# Reading a nanobody interface on a DUF4911 protein

The target, a DUF4911 domain-containing protein from unclassified Desulfobacteraceae: METIRKYYRAERKDIGFLRFIFEACDGIAVLTTLDPAQGRVVLCIAPGCESEAEMVLQCTNIRMEEITEGETTWR

The starting binder, a nanobody: QVQLQESGGGLVQAGGSLRLSCAVSGSVLRIIKGDWYRQAPGKQRELVASLFIRDRIYYADSVKGRFTITRDNAKNTVYLQMNSLKPEDTAVYYCHAFVRGGSGGRSLGNYWGQGTQVTVSS

Backbone model:
């Protein structure tokens, strides 16, 4: 089954902690850093775990902005 | 099923200390976040302290330097050590936890205890 990808911008200081929290919730989602300077990350969510991934994000109280895939400054 | 039980509340003189305990029982694989909230009469419930796994900690400004949140993973218990207590700390204290549990760690949930009264007299 394919993973679901959601893209976010978060403060750079919070990215390590976010990745850490999702590691503690293994099997739900994996957070990968795309651009640490701009705070771009992708959350790769296991099929059927979208609600659980949202619960994890909400428990952190970290401000995040959902963004679109692939937007780059070189375009 | 996951259950939270607070203990350690009571009556104490200003300047005194109490230690609250929050035991998390049931099908618990991992406590992701443990929190203490409090609610004084006529006020909204407020977050006092949070402890995430791997020890990221938050304290409300009103309790910094006086309260310490800790945990004992072997007992699935979160503690709040309250020192230098003031009458303003009088409230019902609630434990909250975000818990990964269930058979095989399949569930996530937010769970609340029923609260324990802390009364600080002048």
């Amino acid at each position: 089954m394919e993973t679901i990808r959601k893209y976010y911008r978060a403060e750079r200081k919070d990215i390590g902690f976010l990745r850490f929290i999702f590691e503690a919730c293994d099997g739900i989602a994996v957070l990968t850093t795309l651009d640490p300077a701009q705070g771009r990350v992708v959350l790769c969510i296991a099929p059927g775990c979208e609600s659980e991934a949202e619960m994890v994000l909400q428990c952190t109280n970290i401000r995040m902005e959902e963004i679109t895939e692939g937007e780059t400054t070189w375009r | 099923q996951v259950q939270l039980q607070e203990s350690g509340g009571g009556l104490v003189q200003a300047g005194g200390s109490l230690r609250l305990s929050c035991a998390v029982s049931g099908s618990v694989l991992r406590i992701i976040k443990g929190d203490w909230y409090r609610q004084a009469p006529g006020k909204q419930r407020e977050l006092v302290a949070s402890l995430f796994i791997r020890d990221r900690i938050y304290y409300a400004d009103s309790v910094k330097g006086r309260f310490t949140i800790t945990r004992d993973n072997a007992k699935n218990t979160v503690y709040l050590q309250m020192n230098s207590l003031k009458p303003e700390d009088t409230a019902v204290y609630y434990c909250h936890a975000f818990v990964r549990g269930g058979s095989g760690g399949r569930s996530l949930g937010n769970y609340w205890g029923q609260g324990t009264q802390v009364t600080v007299s002048s």

The site is largely helical, with the target's F17, F20, I21, M55 and V56 supplying a hydrophobic surface, D14 and E52 adding negative charge, and loops contributing D26 and I28. All three of the binder's CDR loops reach it. Numbering is sequential along each chain, without an antibody scheme.

Nothing here was measured in a lab: the structures and the effect of every change are computed. Each step is compared with the parent sequence, the best design up to that point.

1. First comes F98R/L108I. Verdict: a large predicted loss. In the parent's CDR3, F98 rests on the target's M55, V56 and C59, and L108 on I28 and E52. The variant has no reliable pose. Burying a charge in place of F98 is a plausible cause, though L108I may contribute.

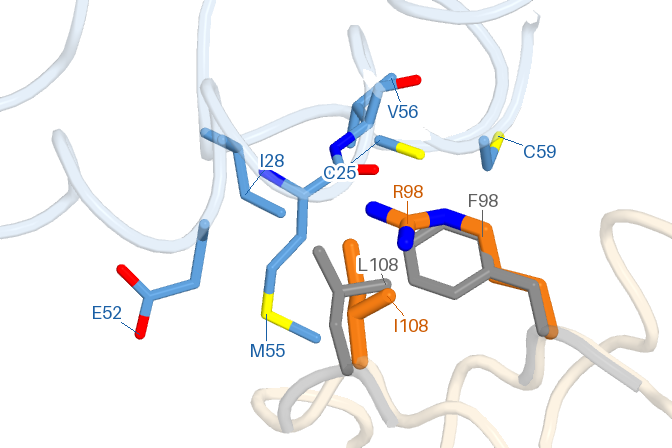
F98R/L108I on the parent's pose near target I28, M55, V56 and C59, with old side chains gray, new ones orange and target residues blue. Dashes in these pictures mark polar contacts in a single prediction; the description keeps to bonds found in a majority of the models.

2. R54D is expected to strengthen the complex. In CDR2, arginine touches the target's F20, while aspartate touches both F17 and F20. The binder also gains a salt bridge from R30 to target D26 and a contact from L108 to C25. The shorter side chain may let it settle better. R54D joins the parent sequence.

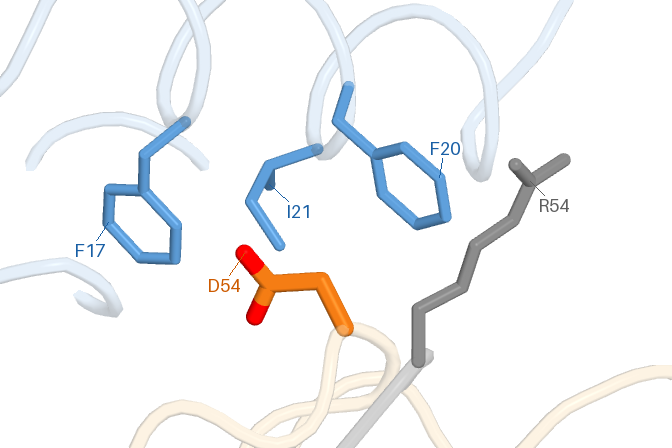
R54D beside target F17, F20 and I21.

3. If K33R/R100H were made, binding would be predicted to suffer badly. In CDR1, arginine preserves K33's backbone hydrogen bond to target C59. Histidine at 100 still touches C25 but loses the salt bridge and backbone hydrogen bond to D26. Being shorter and mostly neutral, it is the likelier culprit.

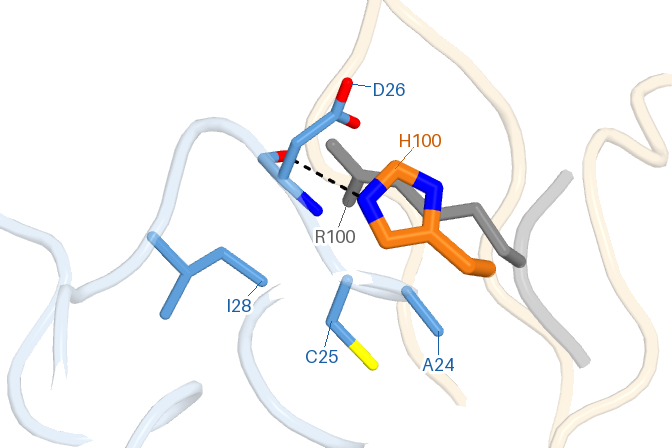
R100H beside target C25 and D26.

4. Next is F52Y/R106P. Verdict: a predicted gain. Tyrosine keeps the ring against target F17, C59 and T60, and its hydroxyl allows hydrogen bonds to the backbone of the last two. Proline reaches I28 and C49, where R106 had no lasting contact, while K33 loses its hydrogen bond. Either substitution could be helping, and both carry forward.

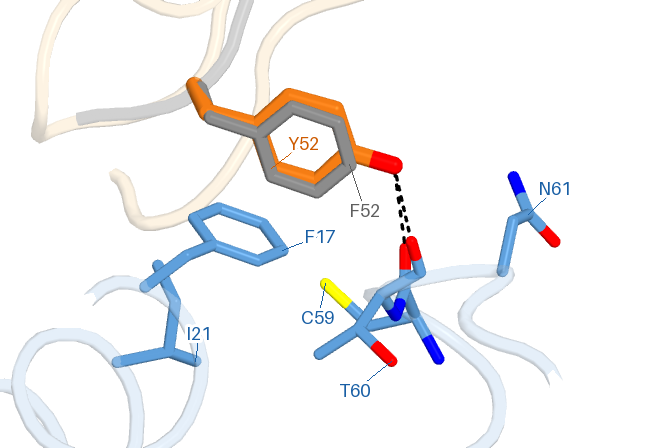
F52Y beside target F17, C59 and T60.

5. Y52F/F98L is expected to weaken the complex sharply. Position 52 gives up both hydrogen bonds, and the smaller leucine at 98 no longer reaches target V56. The binder's K33 regains its bond and L108 picks up M55, but P106 leaves I28. Both substitutions remove contacts, so they may share the cost.

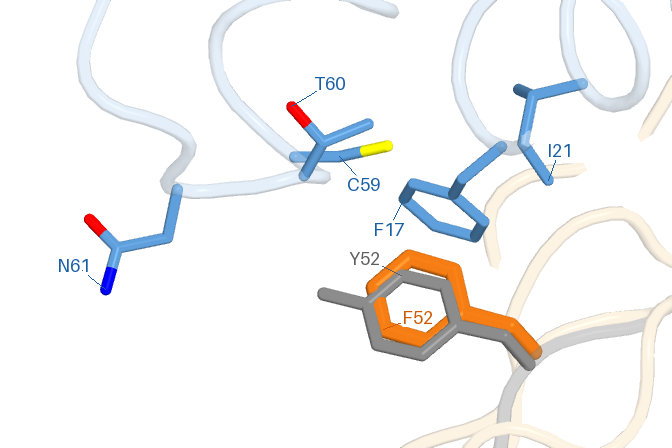
Y52F beside target F17, C59 and T60.

6. With D54N/R100K, predicted binding improves. Asparagine keeps the contacts with target F17 and F20, and a neutral amide may suit those rings better than a carboxylate. Lysine holds both links to D26 but lets go of C25. Elsewhere, K33's hydrogen bond returns and P106 loses its contacts. The pair enters the parent sequence, with the credit undivided.

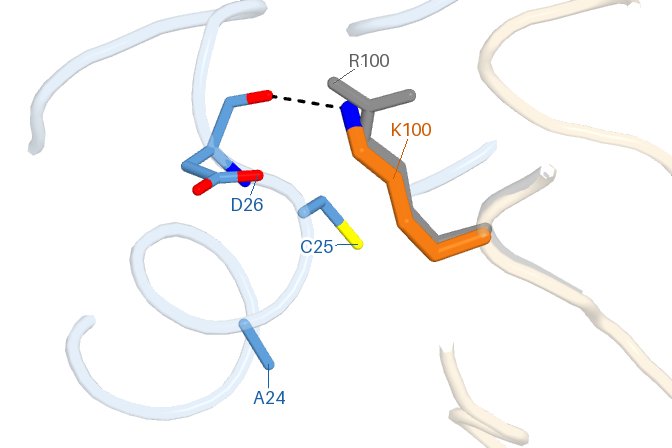
R100K beside target A24, C25 and D26.

7. Now take Y52F/N54D. Verdict: a predicted loss. Phenylalanine drops the hydrogen bonds to target C59 and T60, plus a contact that tyrosine now makes with I21. Aspartate retains F17 and F20 but brings back the charge. The missing hydroxyl offers the more visible explanation.

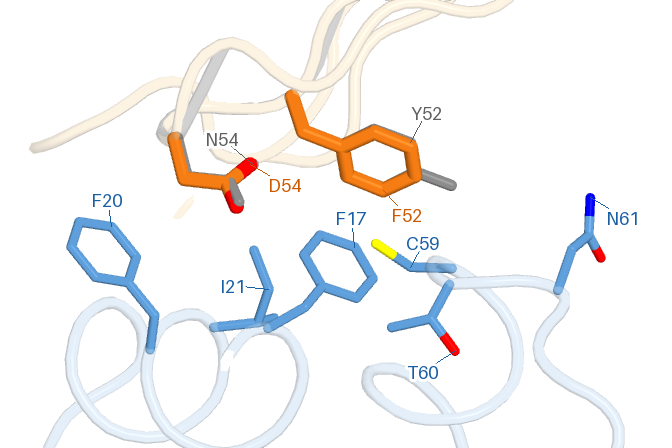
Y52F/N54D among target F17, F20, I21, C59 and T60.

8. L29F/N54D is expected to weaken the complex. Neither side chain at 29 in CDR1 engages the target consistently, and 54 keeps the same neighbors, yet R30's salt bridge to target D26 disappears. The larger ring may disturb CDR1, or the charge at 54 may be costly.

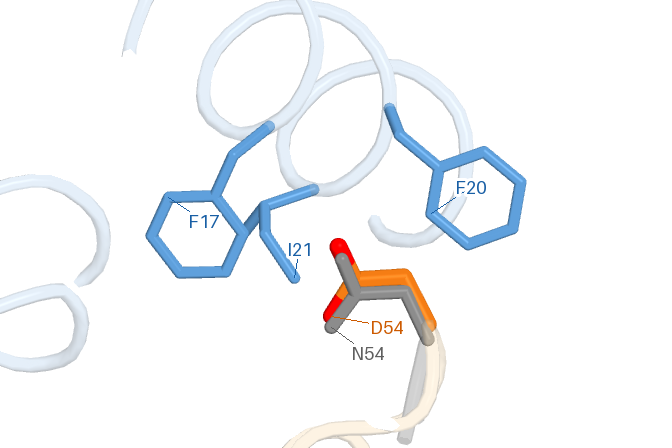
N54D beside target F17, F20 and I21.

9. If Y52R/N54G were made, predicted binding would fall steeply. No dependable pose emerges. Arginine would put a charge where tyrosine meets target F17 and I21, and glycine leaves no side chain against F17 and F20. Either could undo CDR2's fit.

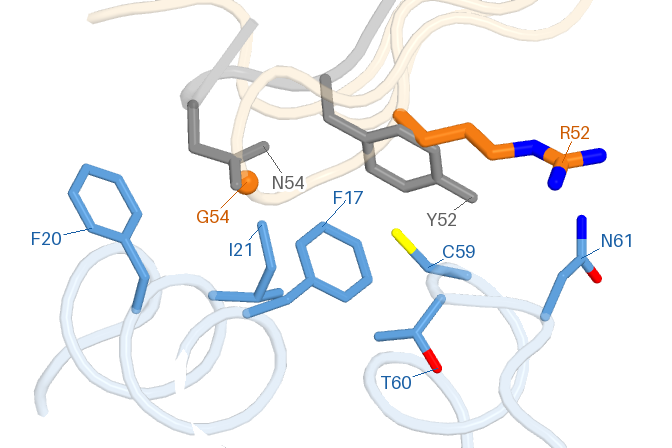
Y52R/N54G on the parent's pose near target F17, F20, C59 and T60.

10. Next comes R30Y/L108H. Verdict: a large predicted loss. In the parent, R30 bonds to the backbone of target A24 and pairs with D26, while L108 lies against C25, I28 and E52. The variant's placement is uncertain, but tyrosine cannot form that salt bridge, and histidine makes a largely hydrophobic contact more polar.

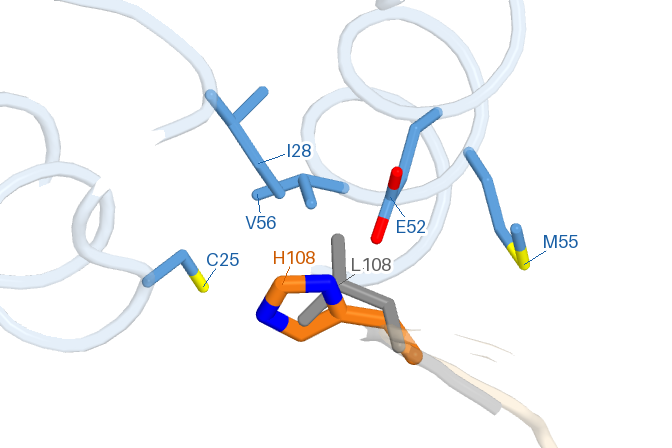
L108H beside target C25, I28 and E52.

11. Y52G/S107W is expected to weaken the complex greatly. With no trustworthy pose, the explanation rests on the parent. Glycine removes the ring and hydroxyl that engage target F17, I21, C59 and T60. Tryptophan adds considerable bulk in CDR3, where serine only grazes I28.

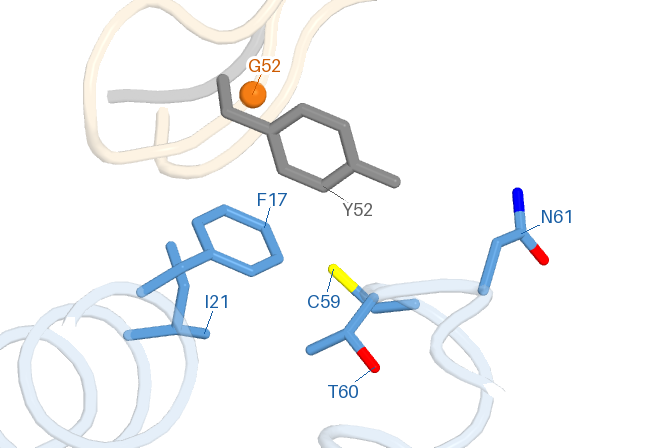
Y52G on the parent's pose near target F17, I21, C59 and T60.

12. With I32D/N54T, predicted binding is severely compromised. The binder again lacks a clear placement. Its I32 normally nestles against target I21, A24 and C25, a nonpolar setting where aspartate would probably be costly to bury. Threonine's branching beside F17 and F20 cannot be judged separately.

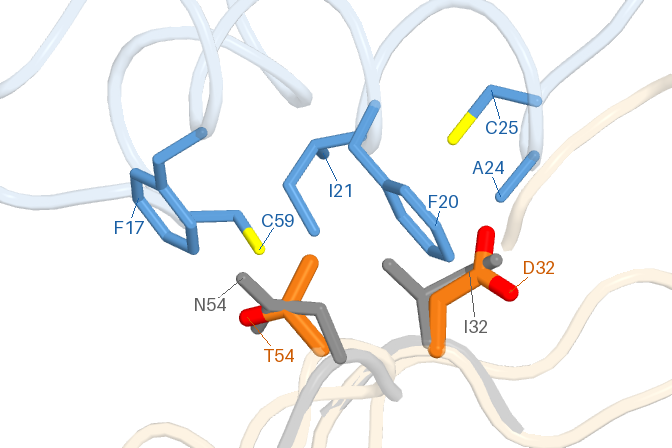
I32D/N54T on the parent's pose near target F17, F20, I21, A24 and C25.

13. Consider I53T/S107A. Verdict: a large predicted loss. The binder's I53 covers target F20 and A24, whereas threonine keeps only F20, and alanine at 107 merely brushes the target. The binder shifts: I32 trades I21 and C25 for F20, and K33 loses its bond to C59. Isoleucine's hydrophobic bulk may help hold the original alignment.

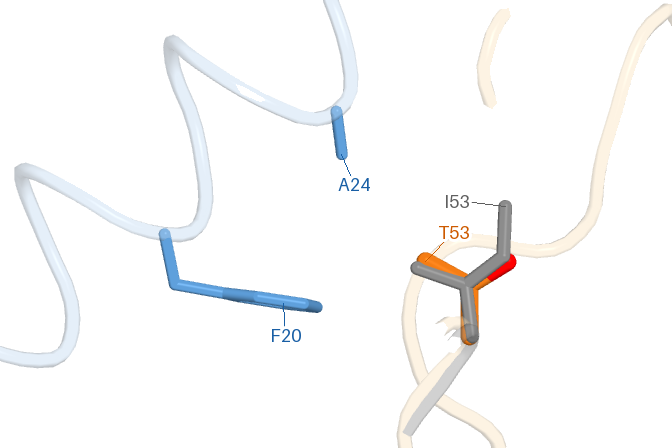
I53T near target F20 and A24, with the old binder laid onto the new pose.

14. I53R/R56F is expected to weaken the complex substantially. The pose becomes unreliable. Arginine at 53 would bring charge onto target F20 and A24, while phenylalanine cannot replace the salt bridge from the binder's R56 to D14. Both look like poor chemical matches.

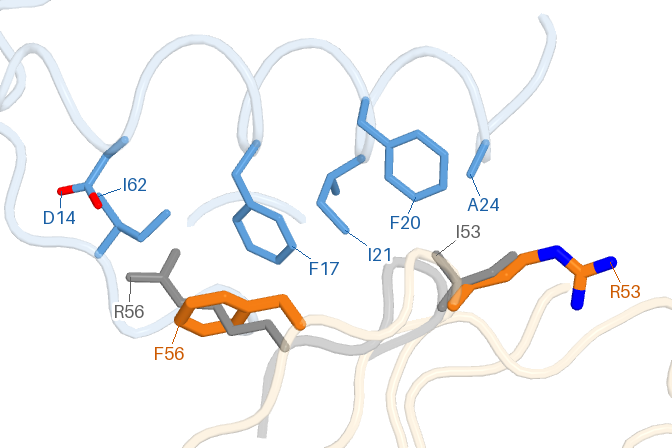
I53R/R56F near target D14, F17, F20 and A24.

15. If N54D/N110P were made, predicted binding would drop sharply. No convincing pose remains. Aspartate at 54 has been accommodated before, which casts suspicion on proline. The binder's N110 hardly meets target M55, so contacts explain little, but proline could distort the CDR3 backbone.

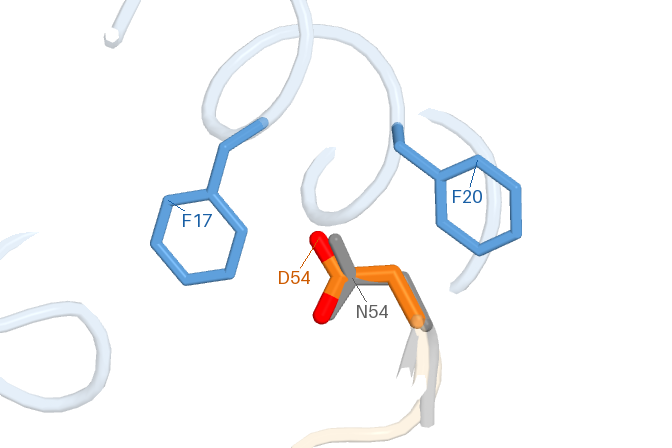
N54D on the parent's pose near target F17 and F20.

16. Next is R56V/K100W. Verdict: a large predicted loss. Valine still touches target F17 and avoids the like charge of K13, but gives up the D14 salt bridge. Tryptophan lies against C25 and D26 without lysine's salt bridge or hydrogen bond. Extra packing, including L108 on M55, apparently cannot replace these polar links.

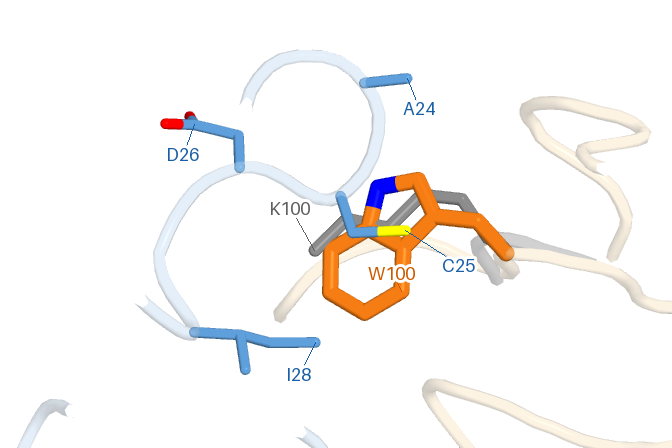
K100W beside target C25, D26 and I28.

17. S103R is expected to leave the complex about unchanged. Neither side chain at this CDR3 position keeps contact with the target, so the added charge seems to find no partner. The parent sequence keeps serine.

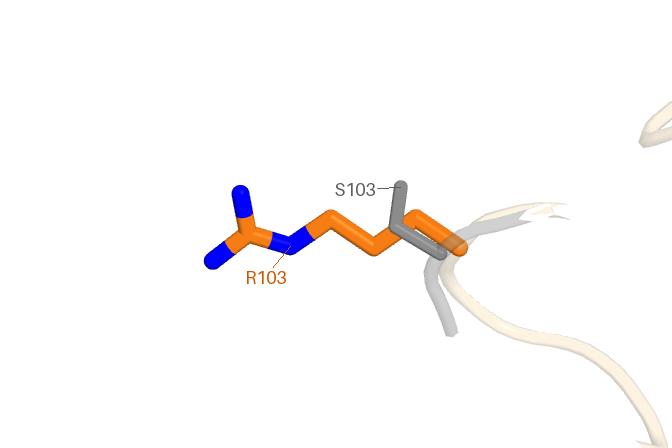
S103R, with no target residue close enough to draw.

18. If D55G were made, predicted binding would stay much the same. Although it sits between two contact residues in CDR2, the binder's position 55 makes no lasting contact in either form. The parent sequence keeps aspartate.

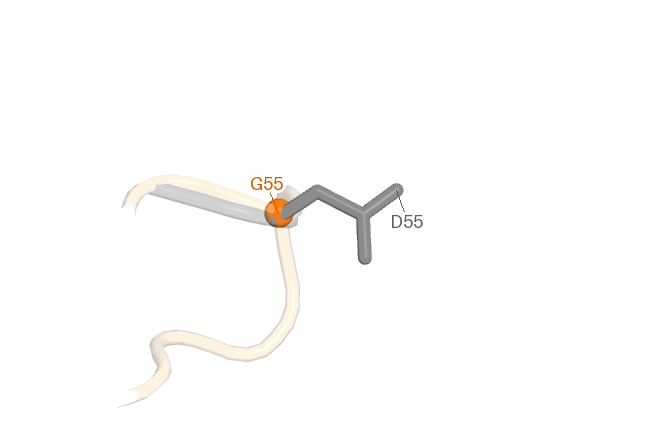
D55G, with no target residue near enough to show.

The best design is the one from step 6. It carries F52Y/R54N/R100K/R106P, has a confidently modelled interface, and is predicted to bind far better than the start.

Its sequence: QVQLQESGGGLVQAGGSLRLSCAVSGSVLRIIKGDWYRQAPGKQRELVASLYINDRIYYADSVKGRFTITRDNAKNTVYLQMNSLKPEDTAVYYCHAFVKGGSGGPSLGNYWGQGTQVTVSS

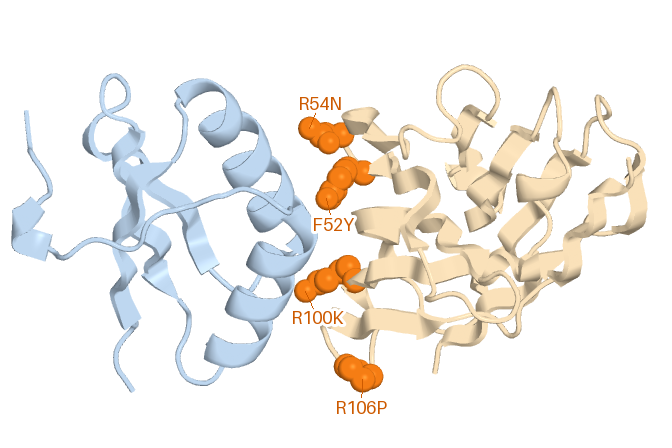
The final complex, with the target pale blue, the binder pale orange and side chains that differ from the start as orange spheres.

For this target, the predictions favor a hydrophobic center held by polar links. On the binder, that means aliphatic side chains at I32, I53 and L108, and an aromatic F98 over the target's M55, V56 and C59. Tyrosine at 52 combines packing with hydrogen bonds to the backbone of C59 and T60, and K33 adds another to C59. Position 54 appears to suit a compact, neutral asparagine against F17 and F20.

The predictions also favor long, positive side chains facing the target's acids: R30 and K100 for D26, and R56 for D14. Positions 55 and 103 tolerate the substitutions tried. Most other evidence comes from paired changes, but it argues against charging or shrinking the hydrophobic center, trading salt bridges for bulk, or placing proline at 110.